Substitutions in a nanobody against an ANR family regulator

The target is an ANR family transcriptional regulator from Enterobacterales, possibly just one domain of it. Its site comprises a helical stretch with basic and hydrophobic side chains, a short loop, and the start of the next helix. Every structure and binding outcome here comes from computational prediction, and none is measured.

Target sequence: MKSFSVFQQVATTAARFERTGDFVTAARLWRKAFVISVNPANENWCQVRAQHCENVLRRLTGNVMNSIGGVA

Starting nanobody: QVQLVESGGGLVQAGGSLRLSCAASGFTFSSHVMHWYRQAPGKEREWVAAIESGGGSTHYADSVKGRFTISRDNAKNTVYLQMNSLKPEDTAVYYCNVKIMSYDGEVSSYWGQGTQVTVSA

Numbering is sequential along each chain, with no antibody scheme. At the start, the binder's CDR3 lies along target residues Arg28 to Val35 and reaches Glu43, while CDR1, CDR2 and the framework meet target Ile36 to Pro40. Each trial modifies the working design, meaning the best one so far.

1. For K99N/M101F, predicted binding deteriorates sharply relative to the working design. In CDR3, binder Lys99 normally rests on target Phe34 and forms a salt bridge with Glu43, while binder Met101 lies against target Arg28, Arg31 and Lys32. Asparagine is short and uncharged, and phenylalanine is more rigid than methionine. Either could matter, but the variant has no reliable pose to examine. Both substitutions are dropped.

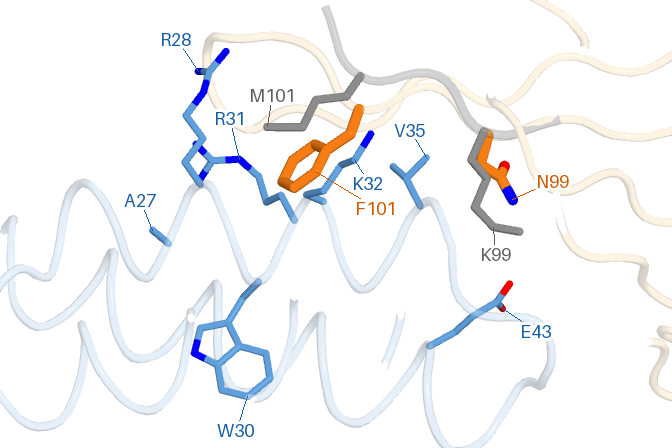
K99N/M101F overlaid on the earlier pose near target Arg28, Arg31, Lys32 and Glu43, with old side chains gray, new ones orange and target residues blue. Here and below, any dashes link polar atoms that lie close in one sampled model; some don't hold up in repeat predictions, and the text doesn't count them.

2. Carrying Y103V/D104T, the binder is expected to bind about as well as the working design. Its CDR3 residue 103 gives up a backbone hydrogen bond to target Arg28, which residue 104 only grazes before and after. Meanwhile, binder Tyr37 gains a hydrogen bond to target Glu43, and binder Val107 meets target Arg31. The changes may offset one another, and the pair is not kept.

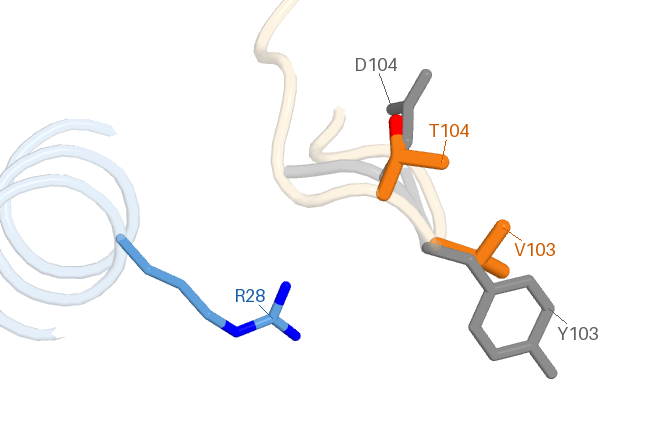
Y103V/D104T beside target Arg28.

3. Put simply, V107A makes the binder stick more tightly in the prediction. Valine at this CDR3 position touches target Phe34 and Val35, whereas alanine touches only Phe34. The backbone bond from binder Tyr103 to target Arg28 is lost, but binder Tyr37 now hydrogen-bonds to target Glu43, and binder Lys99 packs against that glutamate too. A smaller side chain may let the surrounding residues settle better. V107A enters the working design.

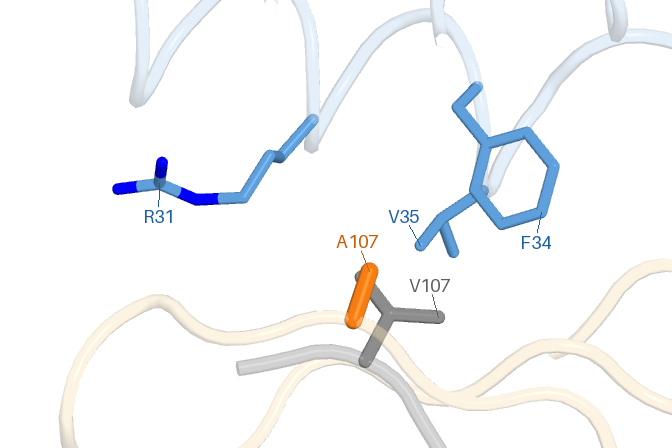
V107A with target Arg31, Phe34 and Val35.

4. Variant H59Y/E106D has much lower predicted affinity than the working design. Binder His59, in CDR2, sits against target Val38, and tyrosine needs more room. Binder Glu106, in CDR3, lies near the like charge of target Glu54, and aspartate retains that charge. With no dependable pose for the variant, the cause stays open. Neither substitution is retained.

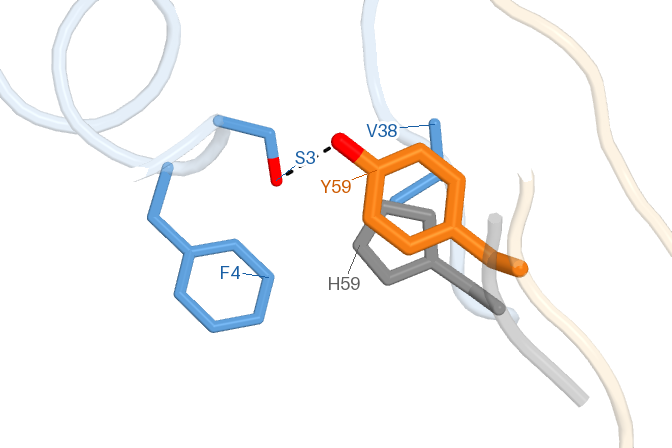
H59Y with target Ser3, Phe4 and Val38.

5. With I100M/G105R, modelled binding falls steeply. In CDR3, binder Ile100 only brushes target Val35, but the backbone of binder Gly105 hydrogen-bonds to target Arg31. Arginine would restrict that backbone and add positive charge near a basic surface. This remains an inference, since two residues change and no trustworthy pose emerges. The working design stands.

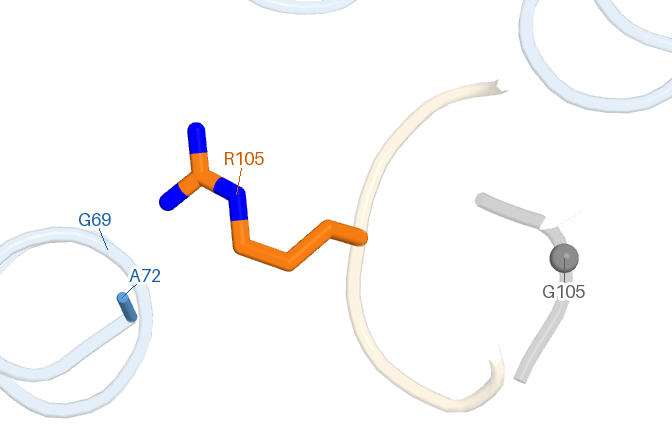
G105R overlaid on the earlier pose, with target Gly69 and Ala72.

6. Carrying D104E/S109I, the binder improves in predicted binding. Both positions lie in CDR3. Asp104 hardly touches target Arg28, whereas Glu104 bonds to it through the backbone. Ser109 has no stable contact, whereas Ile109 packs against target Phe34, a natural partner for a hydrophobic side chain. Binder His35 also gains contact with target Val38. The credit cannot be divided, and both substitutions are carried forward.

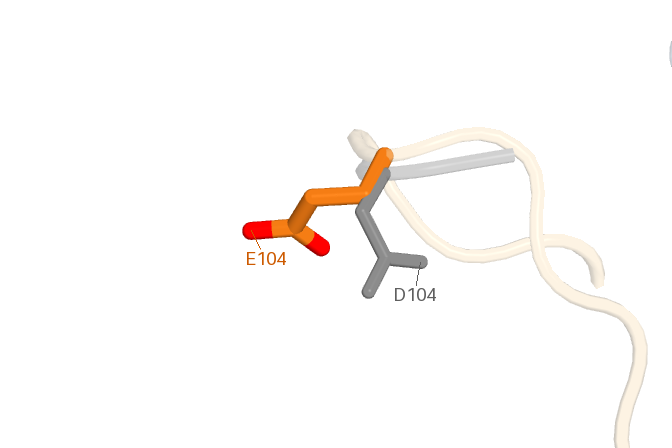
D104E, with no target residue near enough to be drawn.

7. In short, H35I/Y103V is predicted to tighten binding. Binder His35, in CDR1, hydrogen-bonds to the backbone of target Ser37 and packs against Val38; isoleucine only skims these residues and Glu43. However, the binder's framework Trp47 now packs against target Val38 and Asn39 and hydrogen-bonds to the Val38 backbone. Binder residue 103 grazes target Arg28 as either tyrosine or valine. The gain may therefore come indirectly through Trp47, though neither substitution is isolated. Both join the working design.

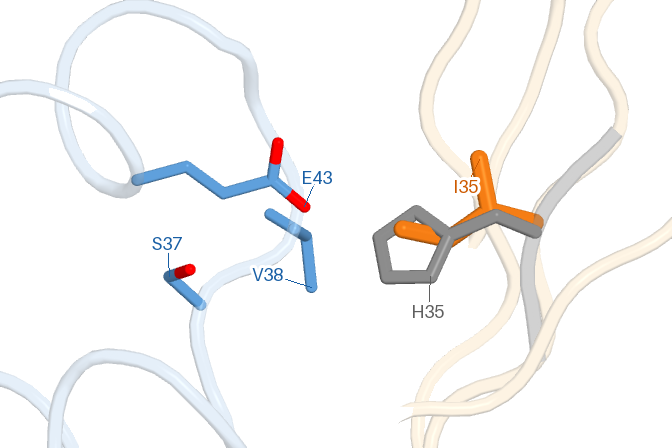
H35I with target Ser37, Val38 and Glu43.

8. Variant A107N/I109T shows far lower computed affinity than the working design. Binder Asn107 keeps the contact with target Phe34, adds one with Arg31 and hydrogen-bonds to the Arg31 backbone. Yet binder Thr109 nearly loses Phe34, and binder Met101 and Glu104 lose their packing and backbone bond, respectively, with target Arg28. A new hydrogen bond apparently cannot repay these losses. The pair is discarded.

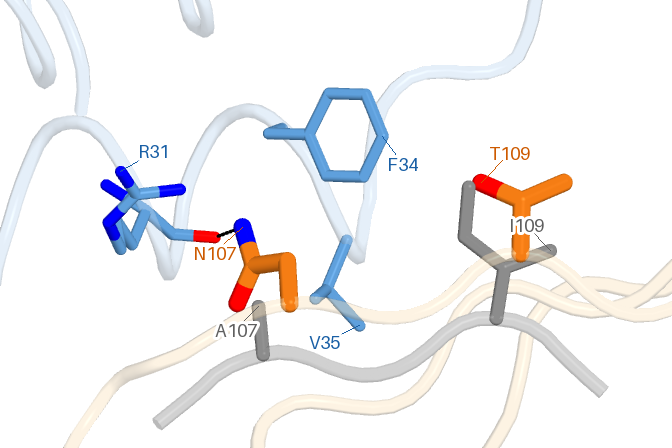
A107N/I109T with target Arg31, Phe34 and Val35.

9. For M101E, predicted binding deteriorates greatly. Binder Met101 packs against target Arg28, Arg31 and Lys32, whereas glutamate makes only glancing contact with Arg28, Lys32 and Val35. Binder Glu104 also loses its backbone bond to target Arg28, and binder Glu106 comes near the like charge of target Glu54. An acid might seem ideal among basic residues, but arginine and lysine have long hydrocarbon stems, which methionine probably covers better. Met101 stays.

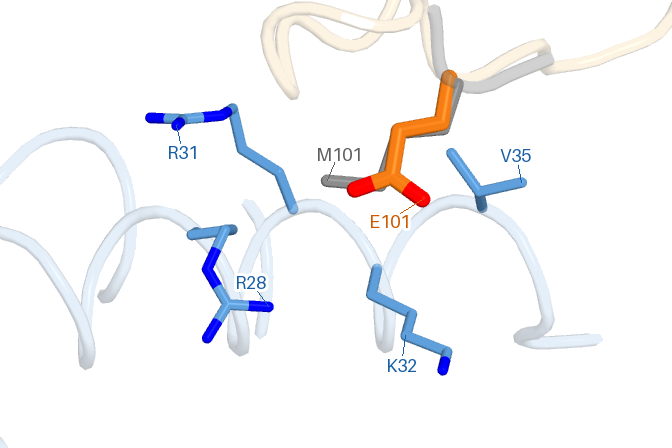
M101E with target Arg28, Arg31, Lys32 and Val35.

10. Carrying K99L, the binder is severely impaired in modelled binding, and no reliable pose is found. In the working design, binder Lys99 packs against target Phe34, Val35 and Glu43, hydrogen-bonds to the Ser37 backbone and forms the salt bridge with Glu43. Leucine offers a hydrophobic surface but no charged, hydrogen-bonding tip, which plausibly explains the loss. Lysine is kept.

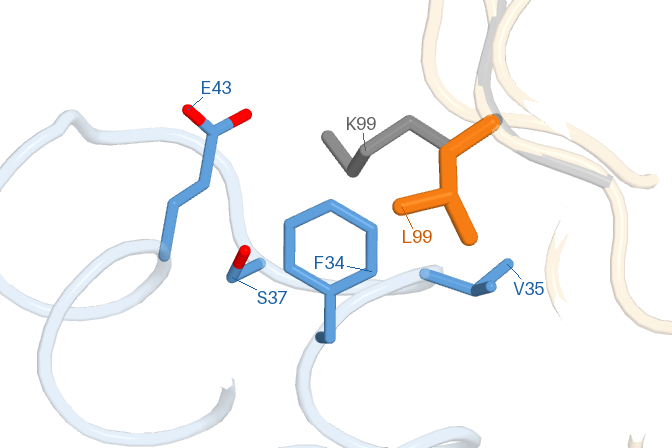
K99L overlaid on the earlier pose, with target Phe34, Val35, Ser37 and Glu43.

11. Put simply, I35V/I109L makes the binder stick less tightly in the prediction. Binder Leu109 still packs against target Phe34, as isoleucine does. The smaller binder Val35 keeps only a faint contact with target Glu43, and binder Trp47 loses both its packing and its hydrogen bond with target Val38. Residue 35 may help position Trp47, although an effect of leucine cannot be excluded. Both isoleucines remain.

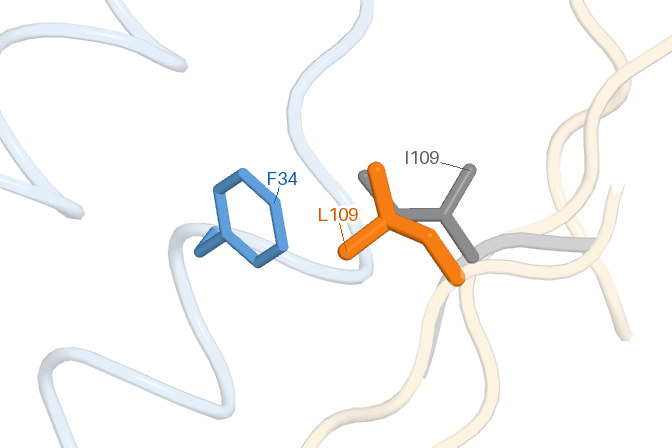
I109L beside target Phe34.

12. Variant V103Y/G105V has much lower expected affinity than the working design. Binder Tyr103 makes no lasting contact, where valine grazes target Arg28, and binder Val105 preserves the backbone bond to target Arg31. Binder Met101 gains target Val35 and binder Ala107 gains Arg31, but Met101 and Glu104 lose their hold on Arg28, and binder Trp47 stops packing against target Val38. A branched residue replacing glycine may reshape CDR3, though tyrosine could contribute. Neither is adopted.

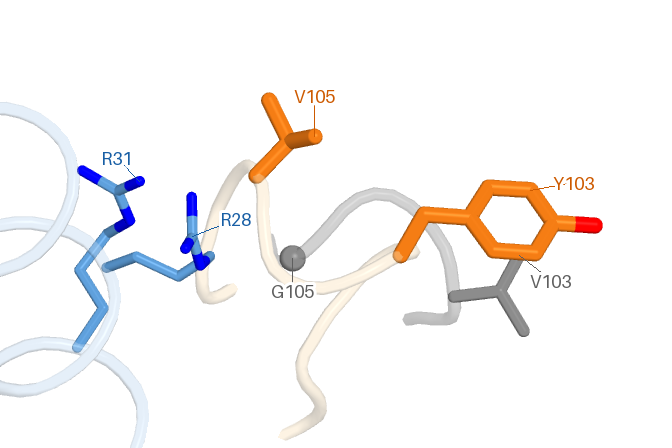
V103Y/G105V with target Arg28 and Arg31.

13. With E52W/M101E, predicted binding drops heavily, leaving no credible pose. Binder Glu52, in CDR2, normally lies against target Val38, where tryptophan would add considerable bulk. However, M101E alone already causes a large predicted loss along with its weakened packing on the basic helix, so this trial says little about tryptophan. The working design is unchanged.

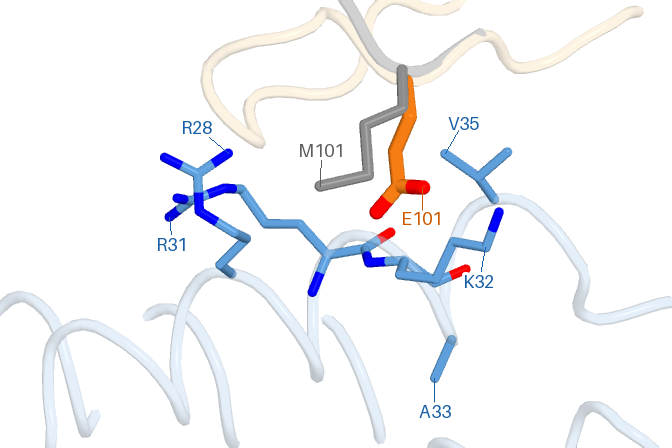
M101E overlaid on the earlier pose, with target Arg28, Arg31, Lys32 and Val35.

14. Carrying K99Y/M101Q, the binder is greatly impaired in computed binding and has no dependable pose. Tyrosine cannot reproduce the salt bridge from binder Lys99 to target Glu43. Glutamine is about as long as binder Met101, but its polar end may suit the stems of target Arg28, Arg31 and Lys32 less well. Their effects cannot be separated, and both are set aside.

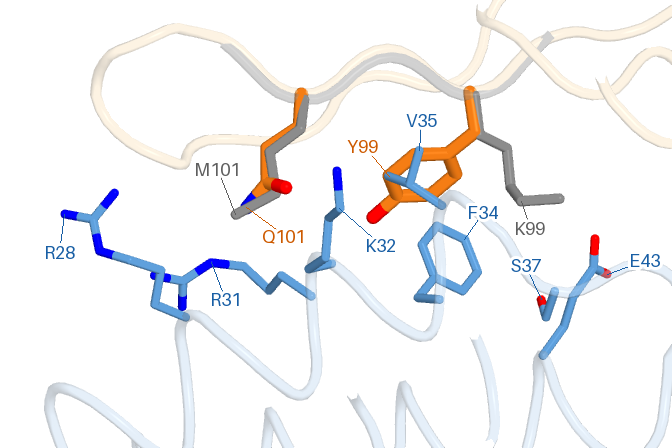
K99Y/M101Q overlaid on the earlier pose, with target Arg28, Arg31, Lys32, Phe34 and Glu43.

15. In short, K99M is predicted to loosen binding drastically, again without a reliable pose. Methionine resembles lysine in being long, flexible and unbranched, but it cannot form the salt bridge with target Glu43 or donate a side-chain hydrogen bond to the Ser37 backbone. Together with K99L, this suggests that packing alone is insufficient here. Binder Lys99 remains.

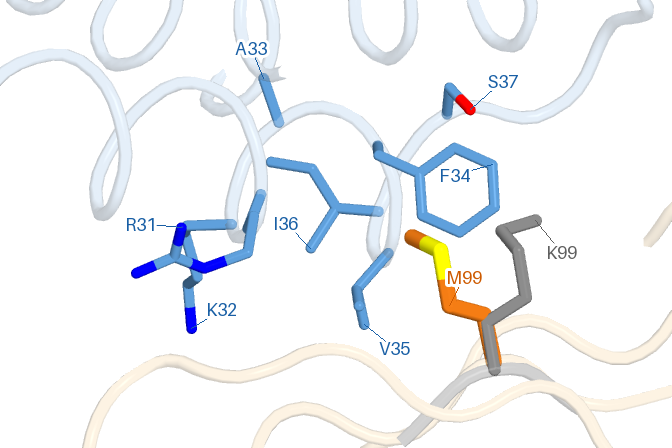
K99M overlaid on the earlier pose, with target Phe34, Val35, Ile36 and Ser37.

16. Variant E52M/K99R has far lower predicted affinity than the working design and no convincing pose. Arginine preserves the positive charge of binder Lys99, but its broad, flat tip may fit poorly among target Phe34, Ser37 and Glu43. Methionine simultaneously replaces binder Glu52 against target Val38, so arginine cannot be blamed alone. Neither substitution is kept.

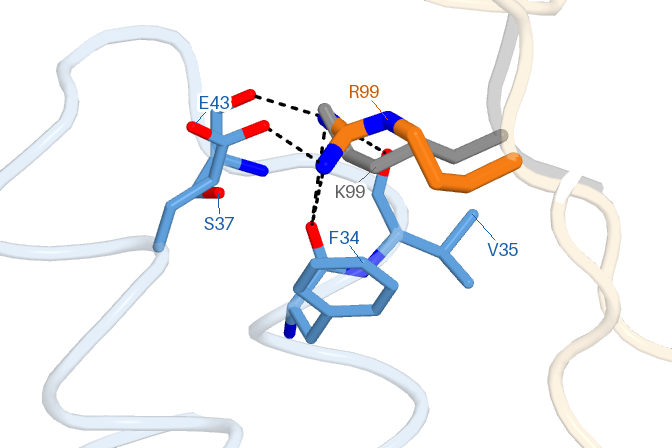
K99R with target Phe34, Val35, Ser37 and Glu43.

The best design overall is the one from trial 7, carrying H35I/Y103V/D104E/V107A/S109I. Its predicted binding is far better than that of the start, and its interface is modelled with confidence.

Final nanobody: QVQLVESGGGLVQAGGSLRLSCAASGFTFSSHVMIWYRQAPGKEREWVAAIESGGGSTHYADSVKGRFTISRDNAKNTVYLQMNSLKPEDTAVYYCNVKIMSVEGEASIYWGQGTQVTVSA

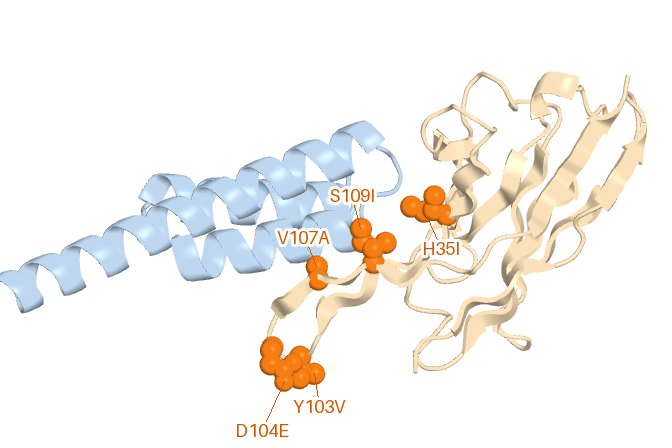
The whole final complex, with the target pale blue, the binder pale orange and side chains that differ from the start as orange spheres.

Against this target, the predictions favor two CDR3 anchors. One is lysine at binder position 99, whose stem packs against target Phe34 and Val35 and whose charge meets Glu43, an acid that also hydrogen-bonds to binder Tyr37. The other is methionine at 101, a flexible nonpolar chain across target Arg28, Arg31 and Lys32. Binder Glu104 and Gly105 add backbone bonds to those two arginines.

Around target Phe34, the predictions favor a small residue at binder 107 and, less certainly, a hydrophobic one such as isoleucine at 109. The target's loop around Val38 is cradled by binder Val33, Trp47, Ala50, Glu52 and His59, with isoleucine at 35 apparently helping Trp47 engage.

The clearest things to avoid, according to the predictions, are an uncharged hydrophobic replacement for Lys99 and an acid in place of Met101. Larger residues at binder 105, polar residues at 107 and 109, and replacements at 52 or 59 also warrant caution, although these appear only in pairs of substitutions.